# Tuning a nanobody against a bacterial methyltransferase DNA-binding domain

The target is a bacterial protein containing a methylated-DNA-[protein]-cysteine S-methyltransferase DNA-binding domain, and the sequence here may cover just one domain. The site spans helices and neighboring loops.

Target sequence: MQPFTERVVAIIQSIPAGKVMTYGQIAAMAGSPRGARQVVRILHAMSGKYGLPWHRVVNAKGEIAIGNEGGELQRAFLQAEGVEAGAGGRIDLQLYQL

Starting nanobody (VHH, 124 residues): EVQLVESGGGLVQPGGSLRLSCAASGFTSSIDAMGWFRQAPGQEREFVALILIKTGVTDYSDSAKGRFTISRDNAKNTVYLQMNSLKPEDTGVYFCAAYDLRSPGAFSGFWAYWGQGTQVTVSS

Predicted complex (target, then binder):
Amino acid sequence: MQPFTERVVAIIQSIPAGKVMTYGQIAAMAGSPRGARQVVRILHAMSGKYGLPWHRVVNAKGEIAIGNEGGELQRAFLQAEGVEAGAGGRIDLQLYQL
Amino acid sequence: EVQLVESGGGLVQPGGSLRLSCAASGFTSSIDAMGWFRQAPGQEREFVALILIKTGVTDYSDSAKGRFTISRDNAKNTVYLQMNSLKPEDTGVYFCAAYDLRSPGAFSGFWAYWGQGTQVTVSS
């Protein structure tokens, strides 16, 4: 596993219940501030394998997965952790971002 | 593998009620959520309701809110959909589905397991 990938996986695994991080925030913490797209690729490749809490990762606008059936799942998983989506399905980053 | 078997469909008059059941068997400890979807002829399959297995948290489509209740039997790996105040628009095949966080499609929100469906017809 590449060192950046290992750091991304570790950062995502560390997000506590009730908090979220953005793709760009994770990339910057892992050492590549412009690596948000690589974080998405890592989530596709590694989420099932490592059981990653992908529901705790949102985009810079606080948006949950747009245009797919995973949005209901992500919202429900977050709700179970006390994170409520607002109007338009967006997470309030001021309140919930780690 | 997980197998899902739906039951409880049928013909009902508008305003009536039905209770659907979905029994899960196999490696059911891998299931993180169960849900109901429906499909009318010529339409895309649409989300109806889900329940998170470990927490009991539920979510509903706008059309189901206030009329349908998803629940589960903690001991039997079974979820139910209580459907009240049924309308002709609720007619369709109702599918049970299960989500596994460790499946290859997990990040995409792909529901890994599906039942064969049970017909619900709401008609005078």

Every structure and change in binding below is a computed prediction, so treat it as a plausible estimate and not a measurement. Numbering runs sequentially along each chain, with no antibody scheme.

At the start, the binder's CDR2 lies along the target helix from E72 to A80, while CDR3 reaches toward target H44, G51, W54 and L73. Each design is built on and compared with the best so far, called the reference.

## 1. T58D

T58D in CDR2 leaves predicted binding about the same. Threonine and aspartate both only graze target Q79, so the new charge probably has little to act on. The starting design remains the reference.

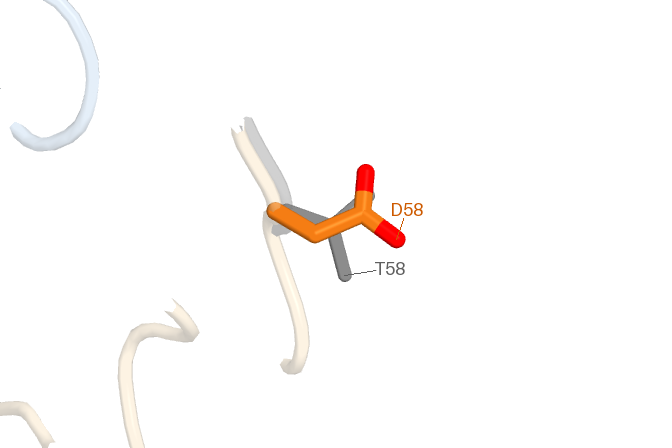
T58D has no target residue near enough to draw; close-ups show old side chains in gray, new ones in orange and target residues in blue. Throughout, dashed lines are the polar contacts of just the one model drawn; only those that persist from model to model count as bonds in the text.

## 2. L52M

L52M in CDR2 brings a large predicted loss and is dropped. The binder's leucine rests against target A76 and F77, whereas the methionine version cannot be placed reliably on the target. Both are hydrophobic, which suggests that leucine's compact, branched shape matters.

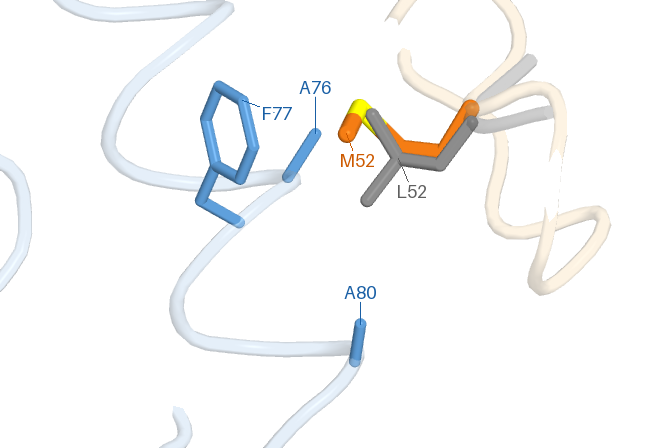
Binder L52M beside target A76, F77 and A80.

## 3. L101F and S108Q

Pairing L101F with S108Q in CDR3 is predicted to be neutral. Both positions had only marginal contact. Now F101 lies against target G51, L52, W54, H55 and F77, and Q108 hydrogen-bonds to target H44. However, binder Y99 loses its hydrogen bond to target W54 and binder R102 leaves target G51, perhaps cancelling the benefit. Neither edit is kept.

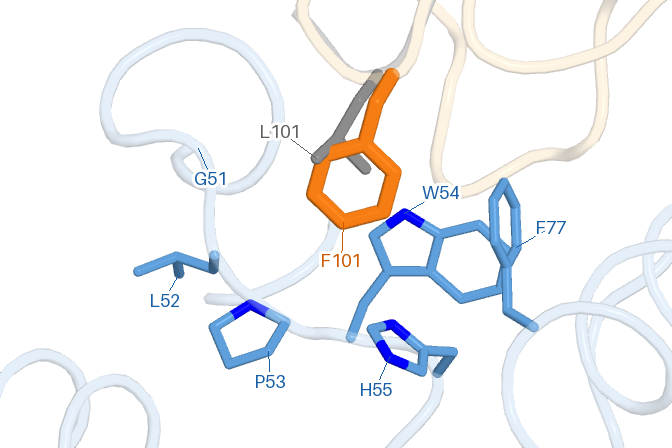
L101F with target G51, L52, W54, H55 and F77.

## 4. Y99F and F107Y

With Y99F and F107Y in CDR3, predicted binding is essentially unchanged, and the reference stays. F99 lacks the hydroxyl and trades its hydrogen bond to target W54 for packing. Y107 retains target L43, H44 and W54, reaches I66 and hydrogen-bonds to Y23. The edits may offset each other, or each may matter little.

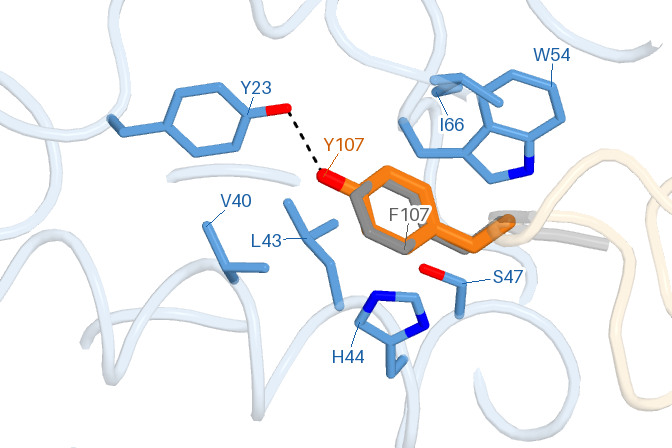
F107Y among target Y23, L43, H44, W54 and I66.

## 5. R102Y and F107S

R102Y and F107S in CDR3 give a predicted gain, and both enter the reference. Y102 keeps arginine's contact with target G51 and adds the aromatic Y50. The small S107 still meets target H44 and W54 but gives up L43. Aromatic packing may help, though neither edit can be credited alone.

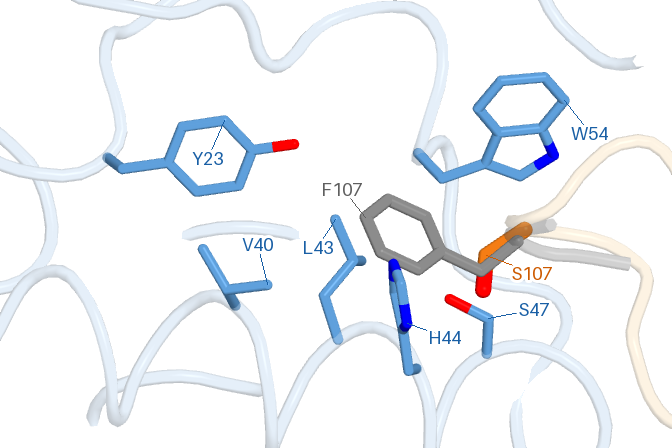
F107S near target L43, H44 and W54.

## 6. A33R, T55S, Y99N and S108L

Together, A33R, T55S, Y99N and S108L are predicted to destabilize the complex greatly, and all are discarded. No dependable binding mode emerges. In the reference, binder A33 sits close to target L73, and binder Y99 engages target W54, L73 and F77. A bulky charge or the missing ring could disrupt this hydrophobic patch, but the cause is not isolated.

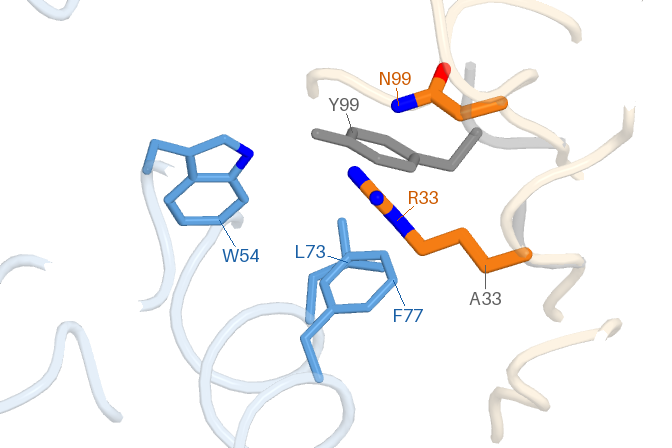
Y99N and A33R overlaid on the reference pose, with target W54, L73 and F77.

## 7. V57L and D59G

After V57L and D59G in CDR2, predicted binding is weaker, so the reference holds. Like valine, L57 covers target A76, Q79 and A80, but G59 cannot form aspartate's salt bridge to target R75. That missing charge pair is the likelier cause, despite new contacts elsewhere, including binder W111 and W114 with target E69.

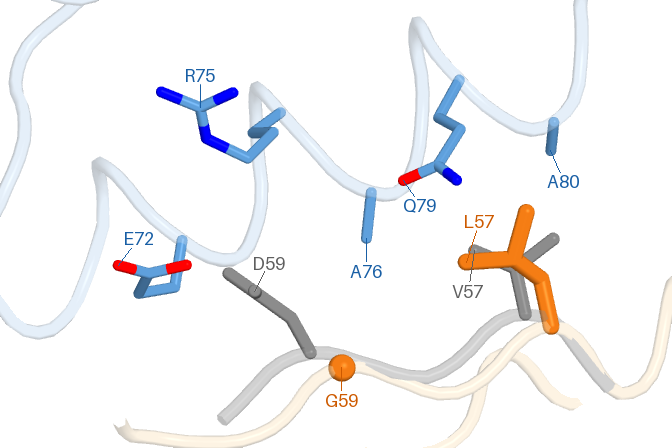
V57L and D59G facing target R75, A76, Q79 and A80.

## 8. Y102G

Y102G in CDR3 produces a predicted loss and is not kept. Tyrosine's packing against target Y50 and G51 gives way to a faint contact with G48. The position probably benefits from a side chain that can reach this surface, and glycine may also loosen the loop.

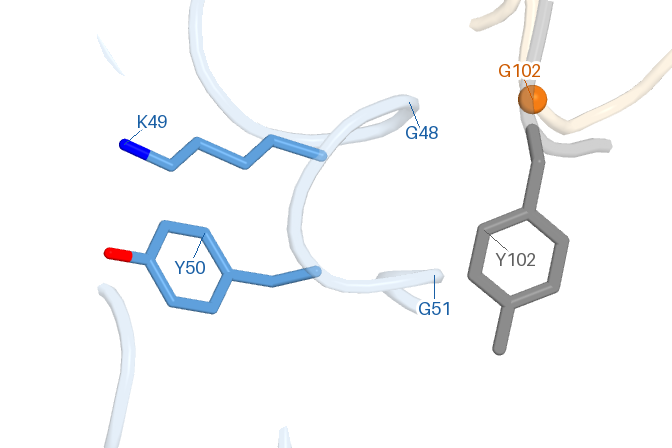
Y102G next to target G48, K49, Y50 and G51.

## 9. L52F

L52F in CDR2 makes predicted binding much weaker, so leucine stays. The variant has no trustworthy placement from which to read contacts. As with methionine, the spot against target A76 and F77 seems to need a particular shape, and the ring may be too bulky.

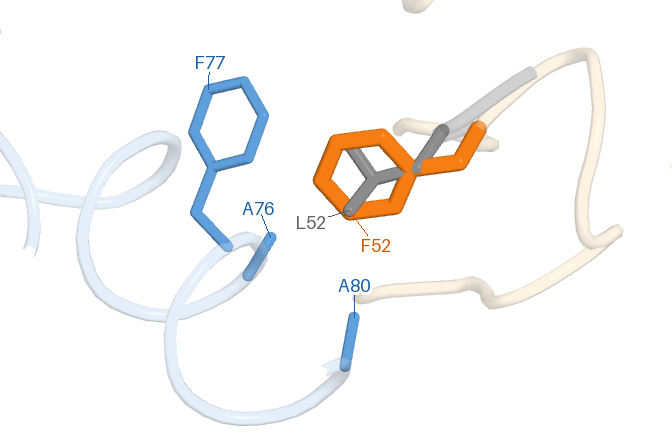
Binder L52F with target A76, F77 and A80.

## 10. L50Y

L50Y in CDR2 is predicted to destabilize the complex severely and is rejected. Leucine nestles against target E72 and L73, while with tyrosine the binder's position becomes uncertain. There may be no room for a long, rigid ring against this helix.

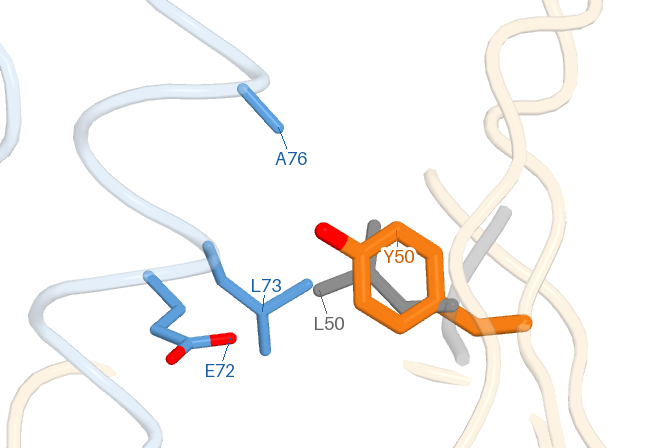
Binder L50Y beside target E72, L73 and A76.

## 11. G109N

G109N in CDR3 makes no appreciable difference to predicted binding and is left out. Glycine skims target E69, G70 and L73, and asparagine finds no lasting partner. Elsewhere, binder F110 gains target W54 and G70, binder L50 gains target A76, and binder S107 loses target H44, apparently with little net effect.

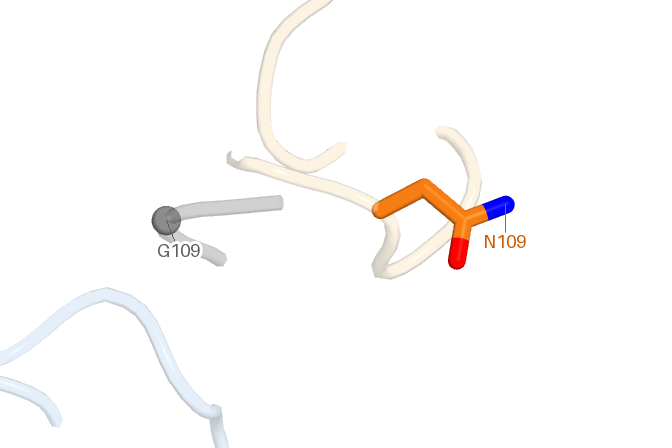
G109N with the old binder overlaid on the new pose and no target residue near enough to draw.

## 12. L101R, Y102R, S107F and S108G

With L101R, Y102R, S107F and S108G in CDR3, predicted binding is stronger. This becomes the reference, restoring the original R102 and F107. The contacts do not explain the gain: packing against target Y50, G51, H44 and W54 fades at the edited positions, leaving only glancing contacts.

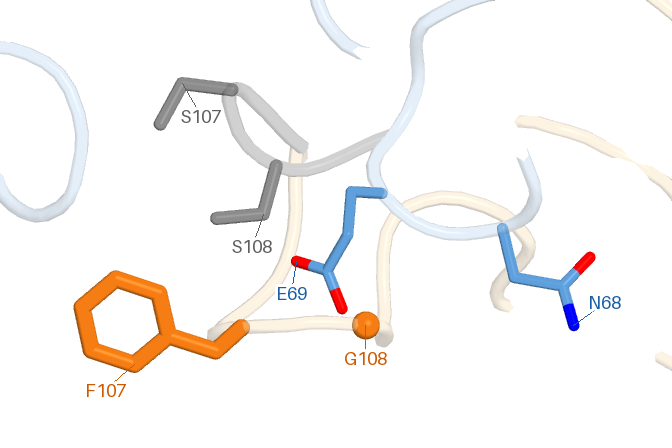
S107F and S108G near target N68 and E69, with the old binder overlaid on the new pose.

## 13. W111R

W111R in CDR3 causes a large predicted loss, so tryptophan is retained. It hydrogen-bonds to target E72 and covers L73, whereas the arginine variant yields no reliable complex. Arginine could in principle pair with E72, but probably cannot replace the broad hydrophobic ring.

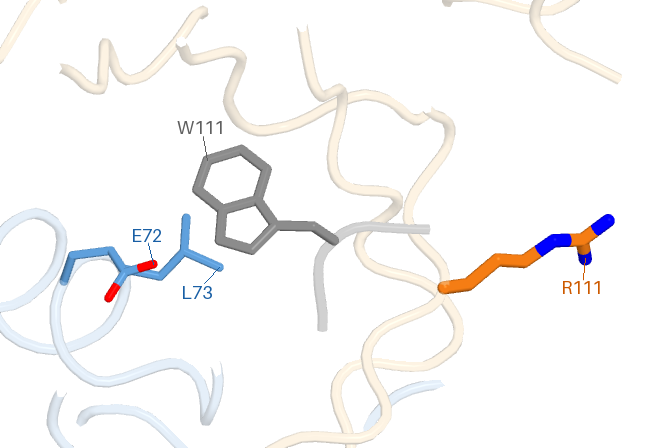
W111R overlaid on the reference pose, with target E72 and L73.

## 14. D100L

D100L in CDR3 is predicted to stabilize the complex and joins the reference. Neither side chain makes sustained contact with the target. Neighboring binder R101, however, now lies against target G51 and hydrogen-bonds to target H55 and the backbone of target L52. The effect therefore looks indirect, perhaps through a change in loop shape.

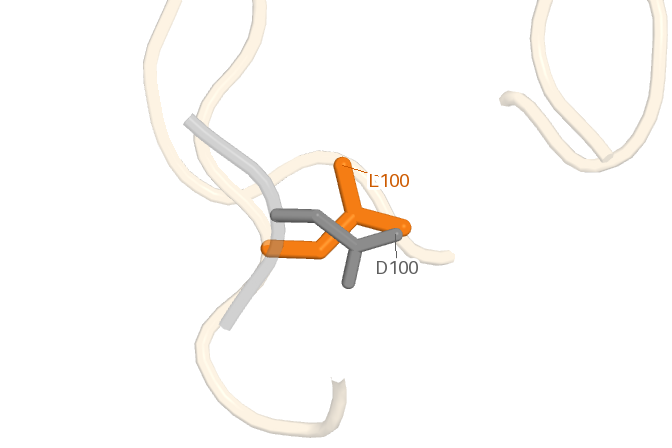
D100L, with no target residue close enough to show.

## 15. L52Y, Y99A, F107I and G109A

Combining L52Y, Y99A, F107I and G109A leaves predicted binding far weaker, and none is carried forward. The binder has no credible placement. It loses the rings at 99 and 107, which both met target W54, and the leucine that faced target A76 and F77. Any of these could contribute.

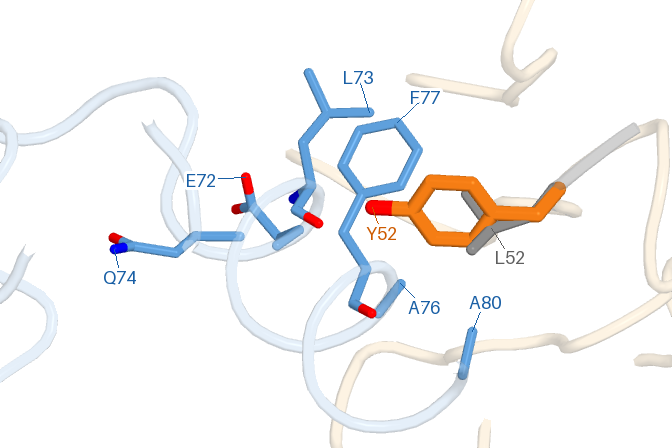
Binder L52Y overlaid on the reference pose, near target L73, A76, F77 and A80.

## 16. Y99F and G108E

Y99F with G108E in CDR3 gives neither a predicted gain nor a loss, so the reference stands. F99 loses the hydrogen bond to target W54 but still packs against W54, L73 and F77, while E108 makes fuller contact with target H44. As in design 4, the hydroxyl at 99 looks dispensable, though a companion edit could mask a cost.

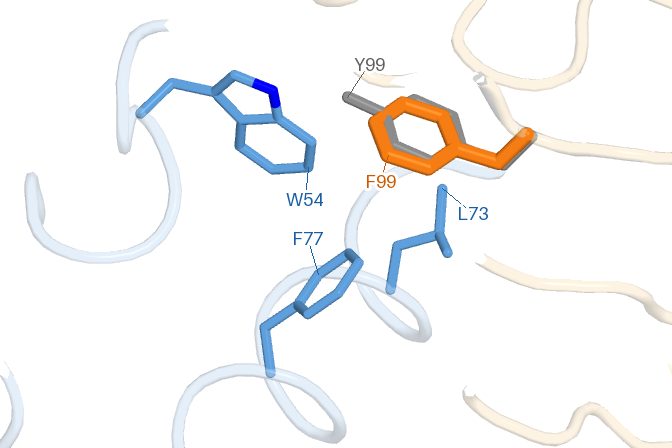
Y99F against target W54, L73 and F77.

## 17. L50I, T55V, Y99D and R101Y

The set L50I, T55V, Y99D and R101Y results in a large predicted loss and is dropped. I50 adds target L73, and V55 drifts from target A80. Y101 exchanges target G51 and L52 for W54 and F77 while still bonding to H55, and binder R102 loses its bond to the target K49 backbone. D99 retains only target L73. A carboxylate in that hydrophobic patch is a plausible culprit, but it is not tested alone.

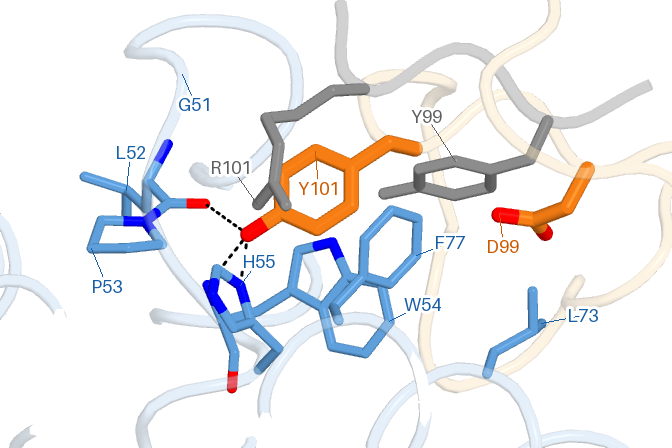
R101Y and Y99D among target W54, H55, L73 and F77.

## 18. Y99H

Y99H in CDR3 is predicted to destabilize the complex, so tyrosine stays. Histidine still meets target L73 and F77 but loses both packing and hydrogen bonding with W54, and binder F110 slips off target L73. New contacts, such as binder D32 with target F77, apparently do not compensate. Given how phenylalanine fares, a larger, more hydrophobic ring seems preferable.

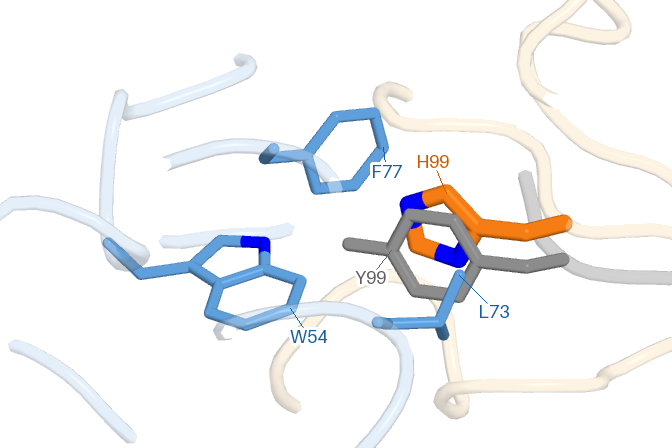
Y99H with target W54, L73 and F77.

## The best design

Design 14 is the best overall, with much stronger predicted binding than the start. Its net edits are D100L, L101R and S108G.

Final sequence: EVQLVESGGGLVQPGGSLRLSCAASGFTSSIDAMGWFRQAPGQEREFVALILIKTGVTDYSDSAKGRFTISRDNAKNTVYLQMNSLKPEDTGVYFCAAYLRRSPGAFGGFWAYWGQGTQVTVSS

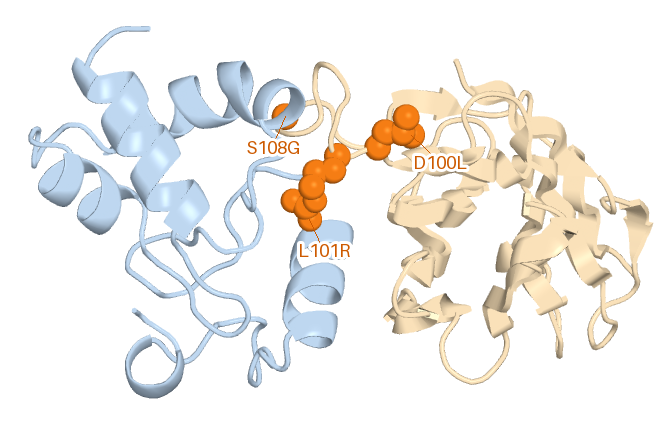
The final complex, with the target pale blue, the binder pale orange and side chains that differ from the start as orange spheres.

## What this target wants from a binder

Along the target's E72 to A80 helix, the predictions favor leucines at binder 50 and 52, and probably an acidic residue at 59 to pair with target R75. Binder F47, T55 and V57 complete that surface.

In CDR3, they favor tyrosine or phenylalanine at 99 against target W54, L73 and F77, and tryptophan at 111 over target L73. Binder F107 and F110 add packing around target W54, although 107 seems more permissive. Leucine is favored over aspartate at 100, apparently helping binder R101 reach the target's G51 to H55 loop. At 102, arginine or tyrosine can reach target Y50 and G51.

The predictions argue against methionine or aromatics at binder 52, tyrosine at 50, arginine at 111, glycine at 102 and histidine at 99. Small or charged residues at 99 and glycine at 59 also look unfavorable, though they appear only alongside other edits.